# Antibody substitutions against YcgL domain-containing protein VP0875

The target is VP0875 from Vibrio parahaemolyticus serotype O3:K6.

Target sequence: MLCSIYKSSKKEGTYLYIPKKDDFSQVPDTLMQMFGKPIPVMTIKLDGRKLAQVDIEKVKASLQNDGFFLQVPPPPENLLEKYKEQKAQQKNEQ

Starting antibody Fv, numbered sequentially along each chain: VH: QVQLVQSGAEVKKPGASVKVSCKASGYSFEYYYIHWVRQAPGQGLEWMGRILPLFDFTKYAPRLQDRVTMTRDTSTSTVYMELSSLRSEDTAVYYCARELEESFAYWGQGTTVTVSS VL: DVVMTQSPLSLPVTLGQPASISCKSSQSLLVSSGKNGLNWFQQRPGQSPRRLIYWASNRASGVPDRFSGSGSGTDFTLKISRVEAEDVGVYYCMQNLFTTFTFGQGTRLEIK

Computed backbone of the complex, before any changes:
Amino acid sequence: MLCSIYKSSKKEGTYLYIPKKDDFSQVPDTLMQMFGKPIPVMTIKLDGRKLAQVDIEKVKASLQNDGFFLQVPPPPENLLEKYKEQKAQQKNEQ
Amino acid sequence: QVQLVQSGAEVKKPGASVKVSCKASGYSFEYYYIHWVRQAPGQGLEWMGRILPLFDFTKYAPRLQDRVTMTRDTSTSTVYMELSSLRSEDTAVYYCARELEESFAYWGQGTTVTVSS
Amino acid sequence: DVVMTQSPLSLPVTLGQPASISCKSSQSLLVSSGKNGLNWFQQRPGQSPRRLIYWASNRASGVPDRFSGSGSGTDFTLKISRVEAEDVGVYYCMQNLFTTFTFGQGTRLEIK
């Protein structure tokens, strides 16, 4: 299965996967408005691949069932929660 | 401390609509999916759908997609679930839940909706 | 549509004895990373559901180590090594791999 990957011009860290290059007809209009102008990144063949930040089976299911896959940016507090845990450990060790 | 606090119990007549709120706190509201799950009396759990507040991006269970609408208000960190054309079978406890690691790590207290003539 | 089938639906157990709940999926939940998109939830009487297990075998924070999840593909098991009084409730499996989420019917655990 082929898919084309686009980067959001409005929201950093957001990617959109579609099965047919430049065909966004299956993506809801409200999502496209908030996604902004799609910036081409690459076209890949999904079969047998590992993707660093997404499960390939979830991408396949979304492409088959919805006609697209939205990769959301990581939440900002992943870094903040790690910092708070480190500070709490330092406080307990003193 | 992630908290999800839902609106109070509702009593509705068949054919009406109900709108249940879920106010979120303790995390970056826009970046996590909020799911809605309901449970009829003596029954199991039924997934209704989800919303990603960042993009107002929704996905609904096929059985309910013609009657359910999920929305959000980012200024109040609140999601809403509206179910229209109510039937007696829609009598249930309605839960909101926040996704973490593609599981439901945090749950609201539930909102009882009773549909009776 | 992915169908999740639990057995048994009713599970009376003697305090201190082990309990085992089966969950079967109509489709494989195994992803290419080797993880399985299967979750377990506990609902005590009168309470909201609580996450027990995610990715088939990972215990959620605050869940006692007497709970364990196992299985792969289509067949999964939740085990309680020694049932305590506080374990009374209904247990649900759920798949999260496809674009819609589905629960098993639930297994009611009771102390006999």

All structures and binding effects described here are inferred by computation, not observed in experiments.

## Heavy Phe57 to Leu

Computed binding goes up with this CDR-H2 substitution. Phenylalanine rests against target Leu31, Phe68 and Leu70, while leucine keeps only the last two. The contacts alone do not explain the gain, though a smaller hydrophobic side chain may fit this patch more easily. The candidate becomes the running best, the base for each new candidate until one outranks it.

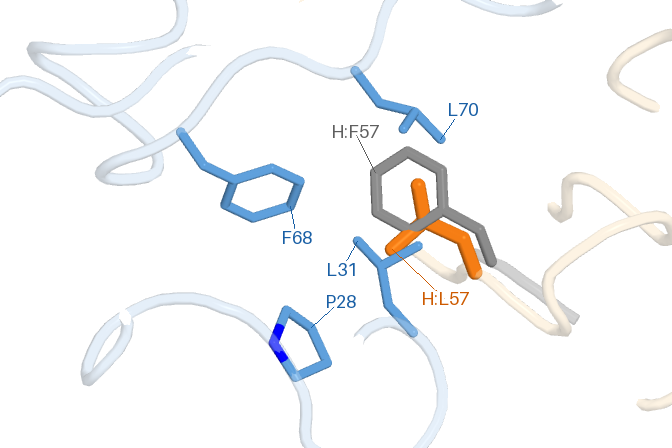
Heavy Phe57 to Leu, with the old side chain gray, the new one orange, and target Pro28, Leu31, Phe68 and Leu70 blue. Each close-up shows one of several predicted models, with close polar atoms joined by dashes; the text goes by what most predictions agree on, which may be fewer bonds.

## Heavy Leu57 to Asp

With aspartate here, the modelled interaction gets much weaker. It touches target Leu31 and Leu70 but leaves Phe68, and heavy Tyr31 and Leu54 lose target Pro73. Burying a charge among nonpolar side chains is the likely cost. Leucine stays.

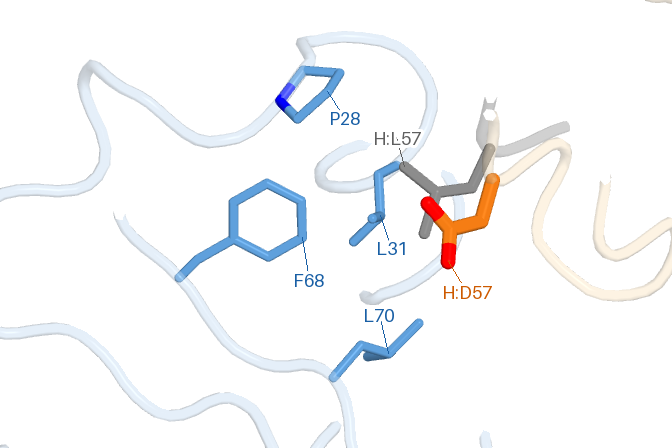
Heavy Leu57 to Asp among target Leu31, Phe68 and Leu70.

## Light Val31 to Lys

This CDR-L1 substitution leaves computed binding about level. Valine lies against target Asp55 and Glu57; lysine forms a salt bridge with Asp55 but gives up Glu57. Exposed ion pairs compete with water, which may be why this one brings no net benefit.

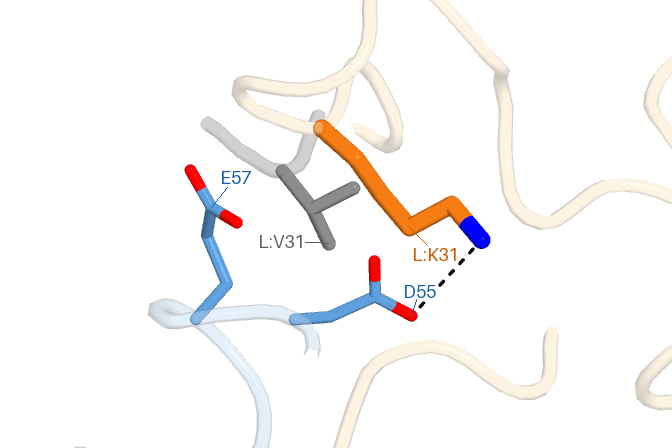
Light Val31 to Lys beside target Asp55 and Glu57.

## Heavy Leu57 to Tyr, light Val31 to His and light Thr99 to His

The candidate is inferior by the score. Heavy Tyr57 trades target Leu70 for Leu31. Light His31 hydrogen-bonds to target Asp55, and light His99, in CDR-L3, to target Asp66 and the backbone of Ala61 and Ser62. Extra hydrogen bonds do not guarantee improvement, although no single substitution can be blamed.

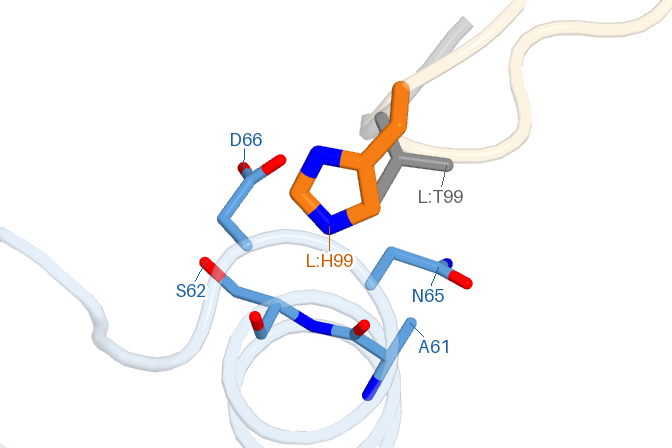
Light Thr99 to His with target Ala61, Ser62, Asn65 and Asp66.

## Light Phe98 to Trp

A larger ring in CDR-L3 is expected neither to help nor to hurt. Phenylalanine only grazes target Ala61, whereas tryptophan settles against Asn65. The pose shifts and heavy Glu102 loses its salt bridge to target Lys58, perhaps offsetting the new contact.

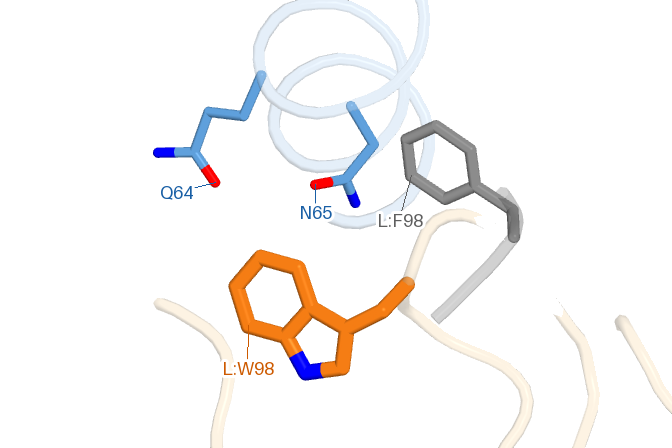
Light Phe98 to Trp near target Gln64 and Asn65, with the old binder laid onto the new pose.

## Light Phe98 to Ser

Computed binding hardly moves with serine either. It trades a glancing contact with target Ala61 for one with Asn65. Since the ring can go without penalty, it probably contributes little.

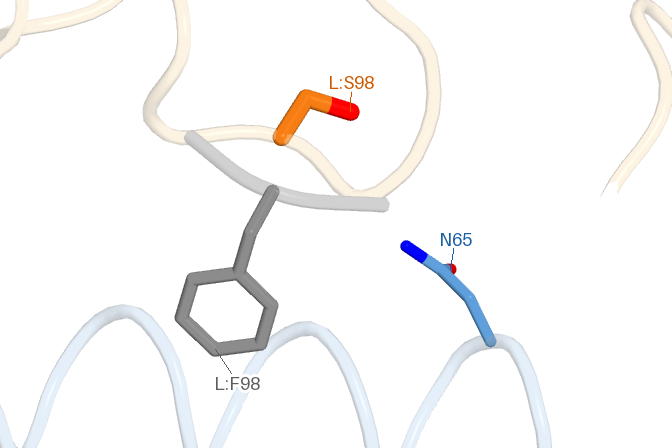
Light Phe98 to Ser near target Asn65, with the old binder superimposed on the new pose.

## Heavy Tyr27 to Arg, Tyr32 to His and Leu57 to Ile

Together these substitutions are expected to hurt. In CDR-H1, Arg27 gains contact with target Glu77, but His32 nearly loses the tyrosine's contact with target Pro75. Heavy Ile57 meets target Leu31 instead of Phe68 and Leu70. Either loss of packing could matter.

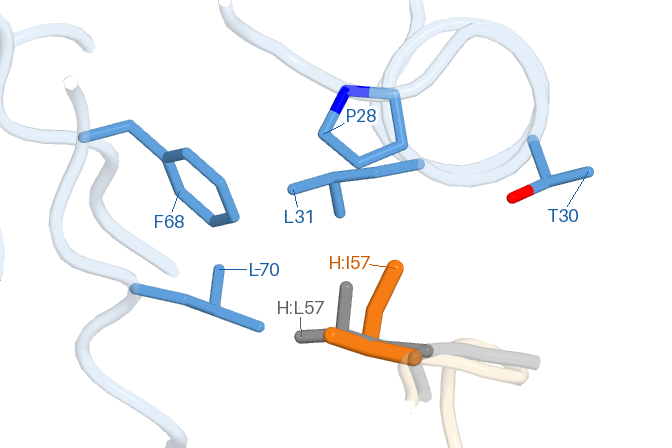
Heavy Leu57 to Ile with target Leu31, Phe68 and Leu70.

## Heavy Ser28 to Gln, Leu54 to Phe and Phe55 to Tyr

Computed binding goes down sharply. Heavy Gln28 lacks the hydrogen bonds that serine makes to target Glu77. In CDR-H2, position 54 turns from target Pro73 to Lys11, and Tyr55 hydrogen-bonds to target Thr14 but loses Lys11 and Met34. The missing bonds and a hydroxyl in a largely nonpolar site are both plausible causes.

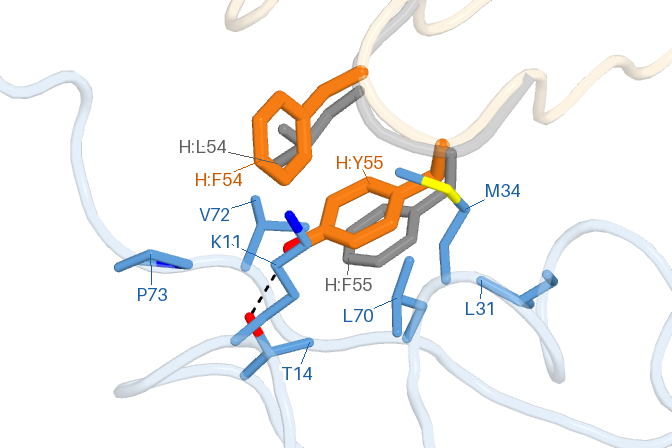
Heavy Phe55 to Tyr and Leu54 to Phe amid target Lys11, Thr14, Met34 and Pro73.

## Heavy Tyr32 to Ile

The modelled interaction is about as strong as before. Isoleucine preserves the contact with target Pro75, so that contact needs no ring. Heavy Tyr31 loses target Pro73, Pro75 and Pro76, but new packing elsewhere, including heavy Phe55 on target Phe35, may compensate.

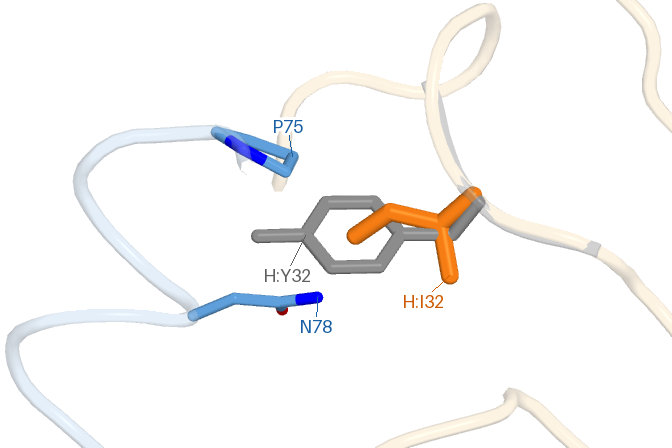
Heavy Tyr32 to Ile by target Pro75 and Asn78, with the old binder overlaid on the new pose.

## Heavy Ser28 to Thr and light Phe98 to Ser

By the score, this pair roughly ties the running best. Threonine retains a hydroxyl, keeps the hydrogen bonds to target Glu77 and adds contact with Pro76, making it a conservative replacement. Light Ser98 has no lasting contact with the target.

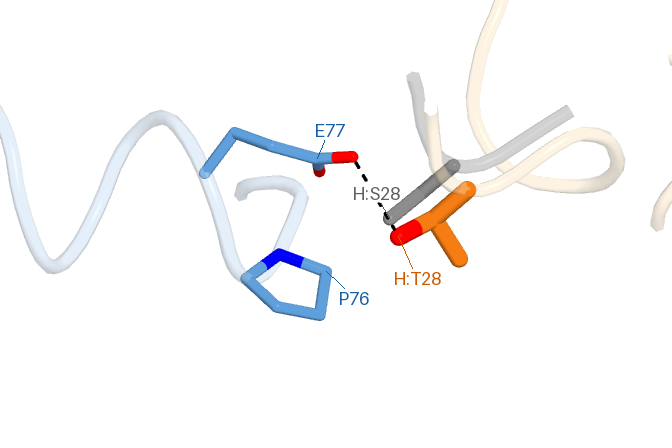
Heavy Ser28 to Thr next to target Pro76 and Glu77.

## Heavy Tyr31 to Phe, heavy Glu102 to Asp and light Ser32 to Glu

Computed binding is essentially unchanged. Heavy Phe31 covers the same target prolines as tyrosine, and Asp102, in CDR-H3, retains the salt bridge to target Lys58. Light Glu32 pairs with target Lys60 but also approaches Glu57, so attraction and repulsion may cancel.

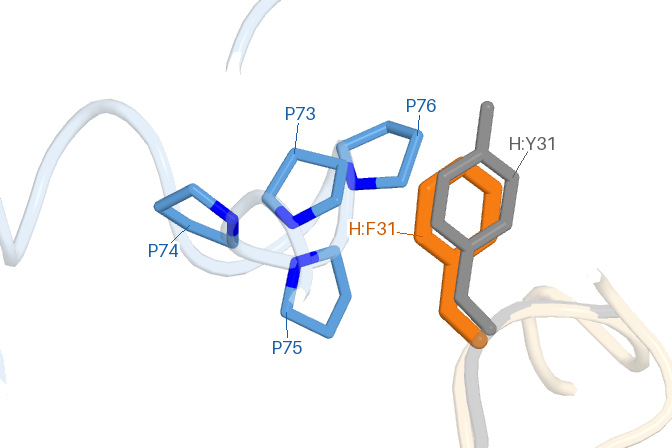
Heavy Tyr31 to Phe along target Pro73 through Pro76.

## Heavy Phe55 to Met

Methionine makes little difference to the modelled interaction. Like phenylalanine, it touches target Lys11, Thr14, Leu31, Met34 and Leu70, and it also reaches Phe35. This site seems to ask for hydrophobic bulk more than for an aromatic ring.

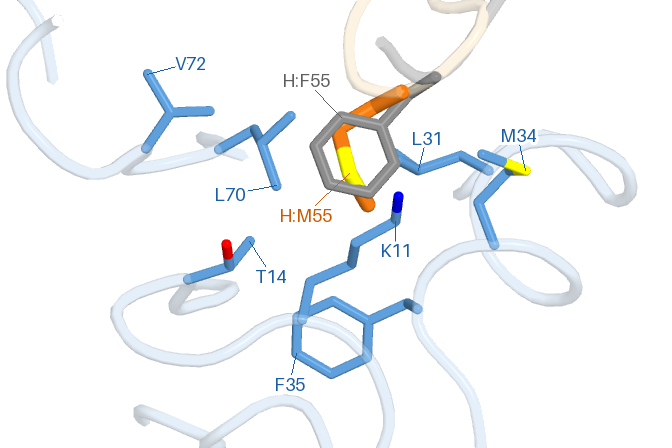
Heavy Phe55 to Met among target Lys11, Thr14, Leu31, Met34, Phe35 and Leu70.

## Heavy Tyr31 to Val, heavy Leu54 to Ile and light Thr99 to Tyr

The modelled interaction gets weaker. Heavy Val31 holds only Pro75 of the target's proline stretch, and heavy position 54 moves from target Pro73 to Lys11. Light Tyr99 hydrogen-bonds to target Asp66 in place of Asn65. Reduced coverage of the prolines may contribute, but the effects cannot be separated.

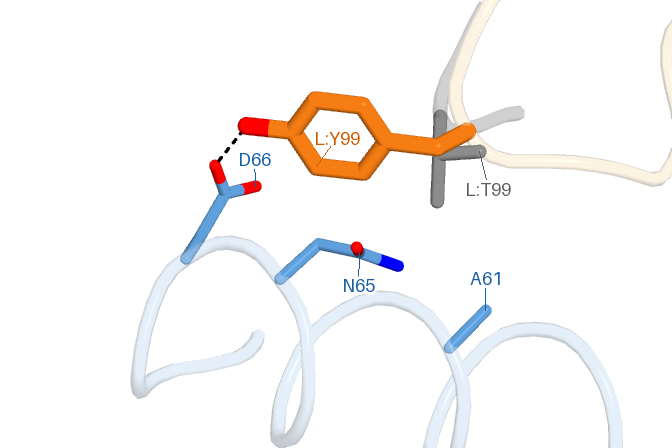
Light Thr99 to Tyr with target Ala61, Asn65 and Asp66, the old binder laid onto the new pose.

## Heavy Tyr27 to Asn, heavy Tyr32 to Phe and light Thr99 to Asn

This combination is expected to be neutral. Heavy position 27 still only brushes target Glu77, and heavy Phe32 stays on target Pro75. Light Asn99 remains against target Ser62 while its hydrogen bond moves from Asn65 to Asp66. Each replacement does much the same job as its predecessor.

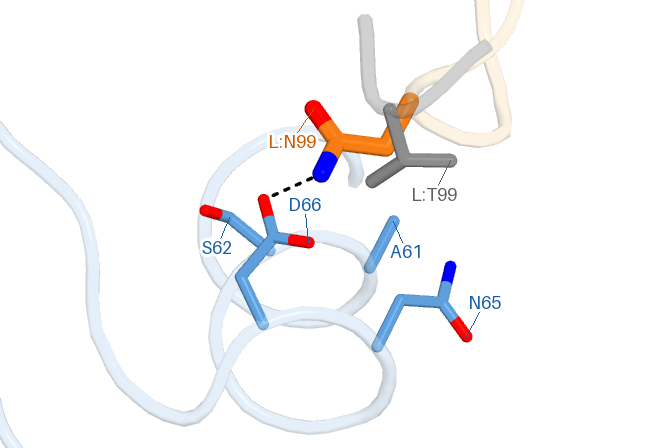
Light Thr99 to Asn facing target Ser62, Asn65 and Asp66.

## Heavy Ser28 to Thr, Tyr31 to Lys and Leu54 to Glu

The candidate is superior by the score and becomes the running best, with all three substitutions kept. Heavy Thr28 maintains the hydrogen bonds to target Glu77, while heavy Lys31 retains only Pro75 of the target's prolines. Heavy Glu54 leaves target Pro73 and forms a salt bridge with Lys11.

That pairing is a plausible source of the gain, since phenylalanine and isoleucine reach the same lysine in poorer candidates without matching its charge. No candidate tests glutamate alone, however, so the credit belongs to the set.

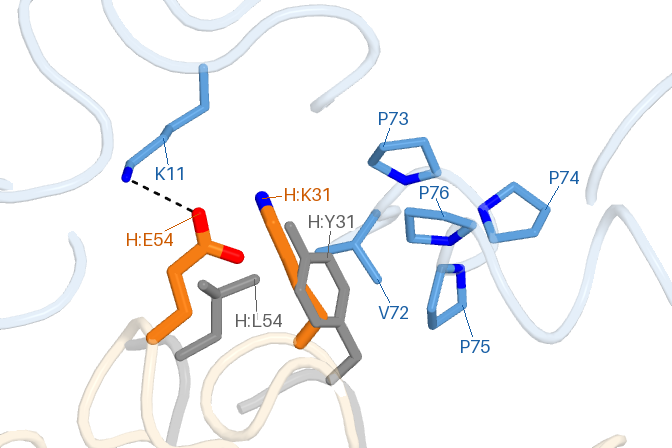
Heavy Tyr31 to Lys and Leu54 to Glu with target Lys11 and Val72 through Pro76.

## Heavy Thr28 to Leu, light Val31 to His and light Tyr54 to His

Against the new running best, computed binding goes down. Heavy Leu28 keeps the backbone hydrogen bond to target Glu77 but has no hydroxyl for the side-chain one. Light His31 bonds to target Asp55 and exchanges Glu57 for Lys58, while light His54, in the framework, preserves a hydrogen bond to target Glu85. The lost hydroxyl is one possible cause.

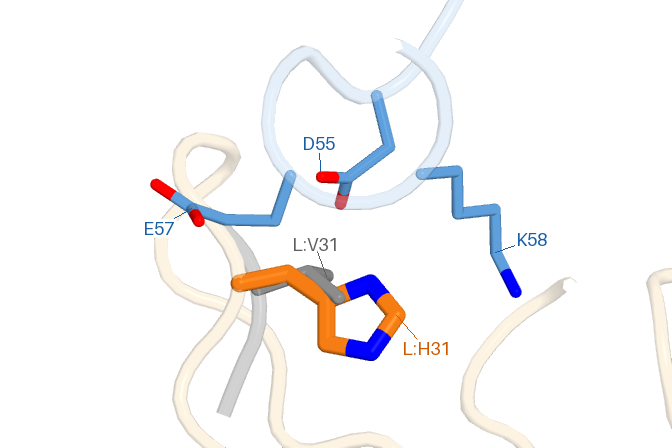
Light Val31 to His near target Asp55, Glu57 and Lys58.

## Light Gly37 to Ile and Phe98 to Thr

The modelled interaction gets stronger, and both substitutions join the running best. Direct contacts do not explain this: light position 37 has no steady target contact before or after, and light Thr98 merely skims target Ala61 and Asn65. However, light Ser32 and Ser33 gain hydrogen bonds to target Asp55, and the former also to the backbone of target Ile56. Replacing a flexible glycine may reshape CDR-L1, though its effect is not isolated.

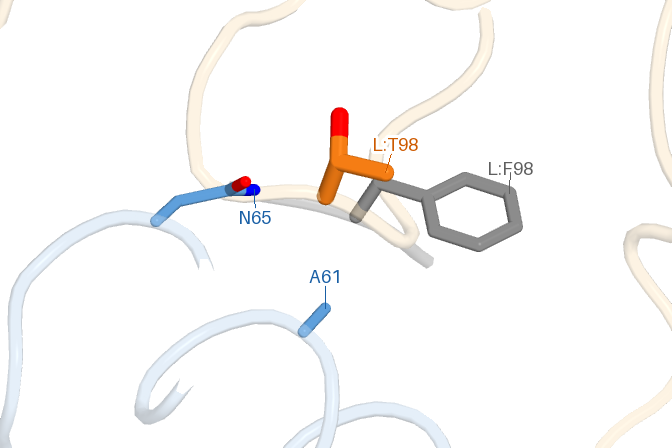
Light Phe98 to Thr beside target Ala61 and Asn65.

## Heavy Asp56 to Thr and light Thr98 to Trp

Computed binding holds roughly steady, so neither substitution is kept. Heavy position 56 remains at the fringe of target Thr30. Light Trp98 gains packing against target Glu57 and Ala61, perhaps offset by losses elsewhere, such as heavy Phe55 leaving target Leu31.

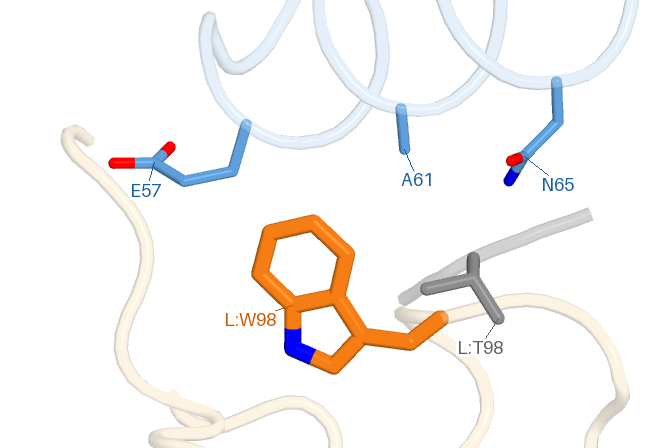
Light Thr98 to Trp with target Glu57, Ala61 and Asn65.

## The resulting design and what the target asks for

The best design overall carries heavy Ser28 to Thr, Tyr31 to Lys, Leu54 to Glu and Phe57 to Leu, with light Gly37 to Ile and Phe98 to Thr. Its computed binding is far above that of the start, and its interface is predicted with confidence.

Final sequences: VH: QVQLVQSGAEVKKPGASVKVSCKASGYTFEKYYIHWVRQAPGQGLEWMGRILPEFDLTKYAPRLQDRVTMTRDTSTSTVYMELSSLRSEDTAVYYCARELEESFAYWGQGTTVTVSS VL: DVVMTQSPLSLPVTLGQPASISCKSSQSLLVSSGKNILNWFQQRPGQSPRRLIYWASNRASGVPDRFSGSGSGTDFTLKISRVEAEDVGVYYCMQNLTTTFTFGQGTRLEIK

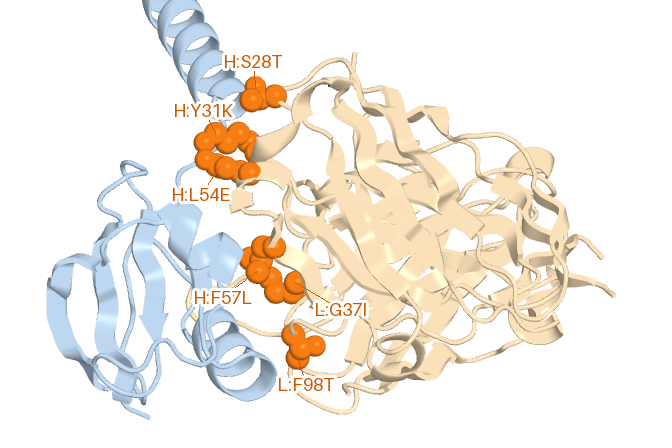
The final complex, with the target pale blue, the binder pale orange and the side chains that differ from the start as orange spheres.

The predictions favor hydrophobic CDR-H2 side chains against the target patch formed by Leu31, Met34, Phe68, Leu70 and Val72: phenylalanine or methionine at heavy 55, and leucine at heavy 57. Next to them, heavy Glu54 pairs with target Lys11 and is favored in combination with heavy Thr28 and Lys31. In CDR-H1, they favor serine or threonine at position 28 for target Glu77, and tyrosine, phenylalanine or isoleucine at position 32 for target Pro75.

The rest of the modelled interface is largely polar. Heavy Lys59 pairs with target Asp66, an acidic residue at heavy 102 with target Lys58, and light Lys35 with target Asp55. Light Ser32 and Ser33 add hydrogen bonds around that same aspartate in the design carrying light Ile37 and Thr98. Light 98 tolerates small and large side chains, while light 99 suits a small polar one.

The clearest thing to avoid, by these predictions, is aspartate at heavy 57. Removing the hydroxyl at heavy 28, adding one at heavy 55, or placing histidine at light 31 or a ring at light 99 also looks unfavorable, though that evidence comes only from combined substitutions.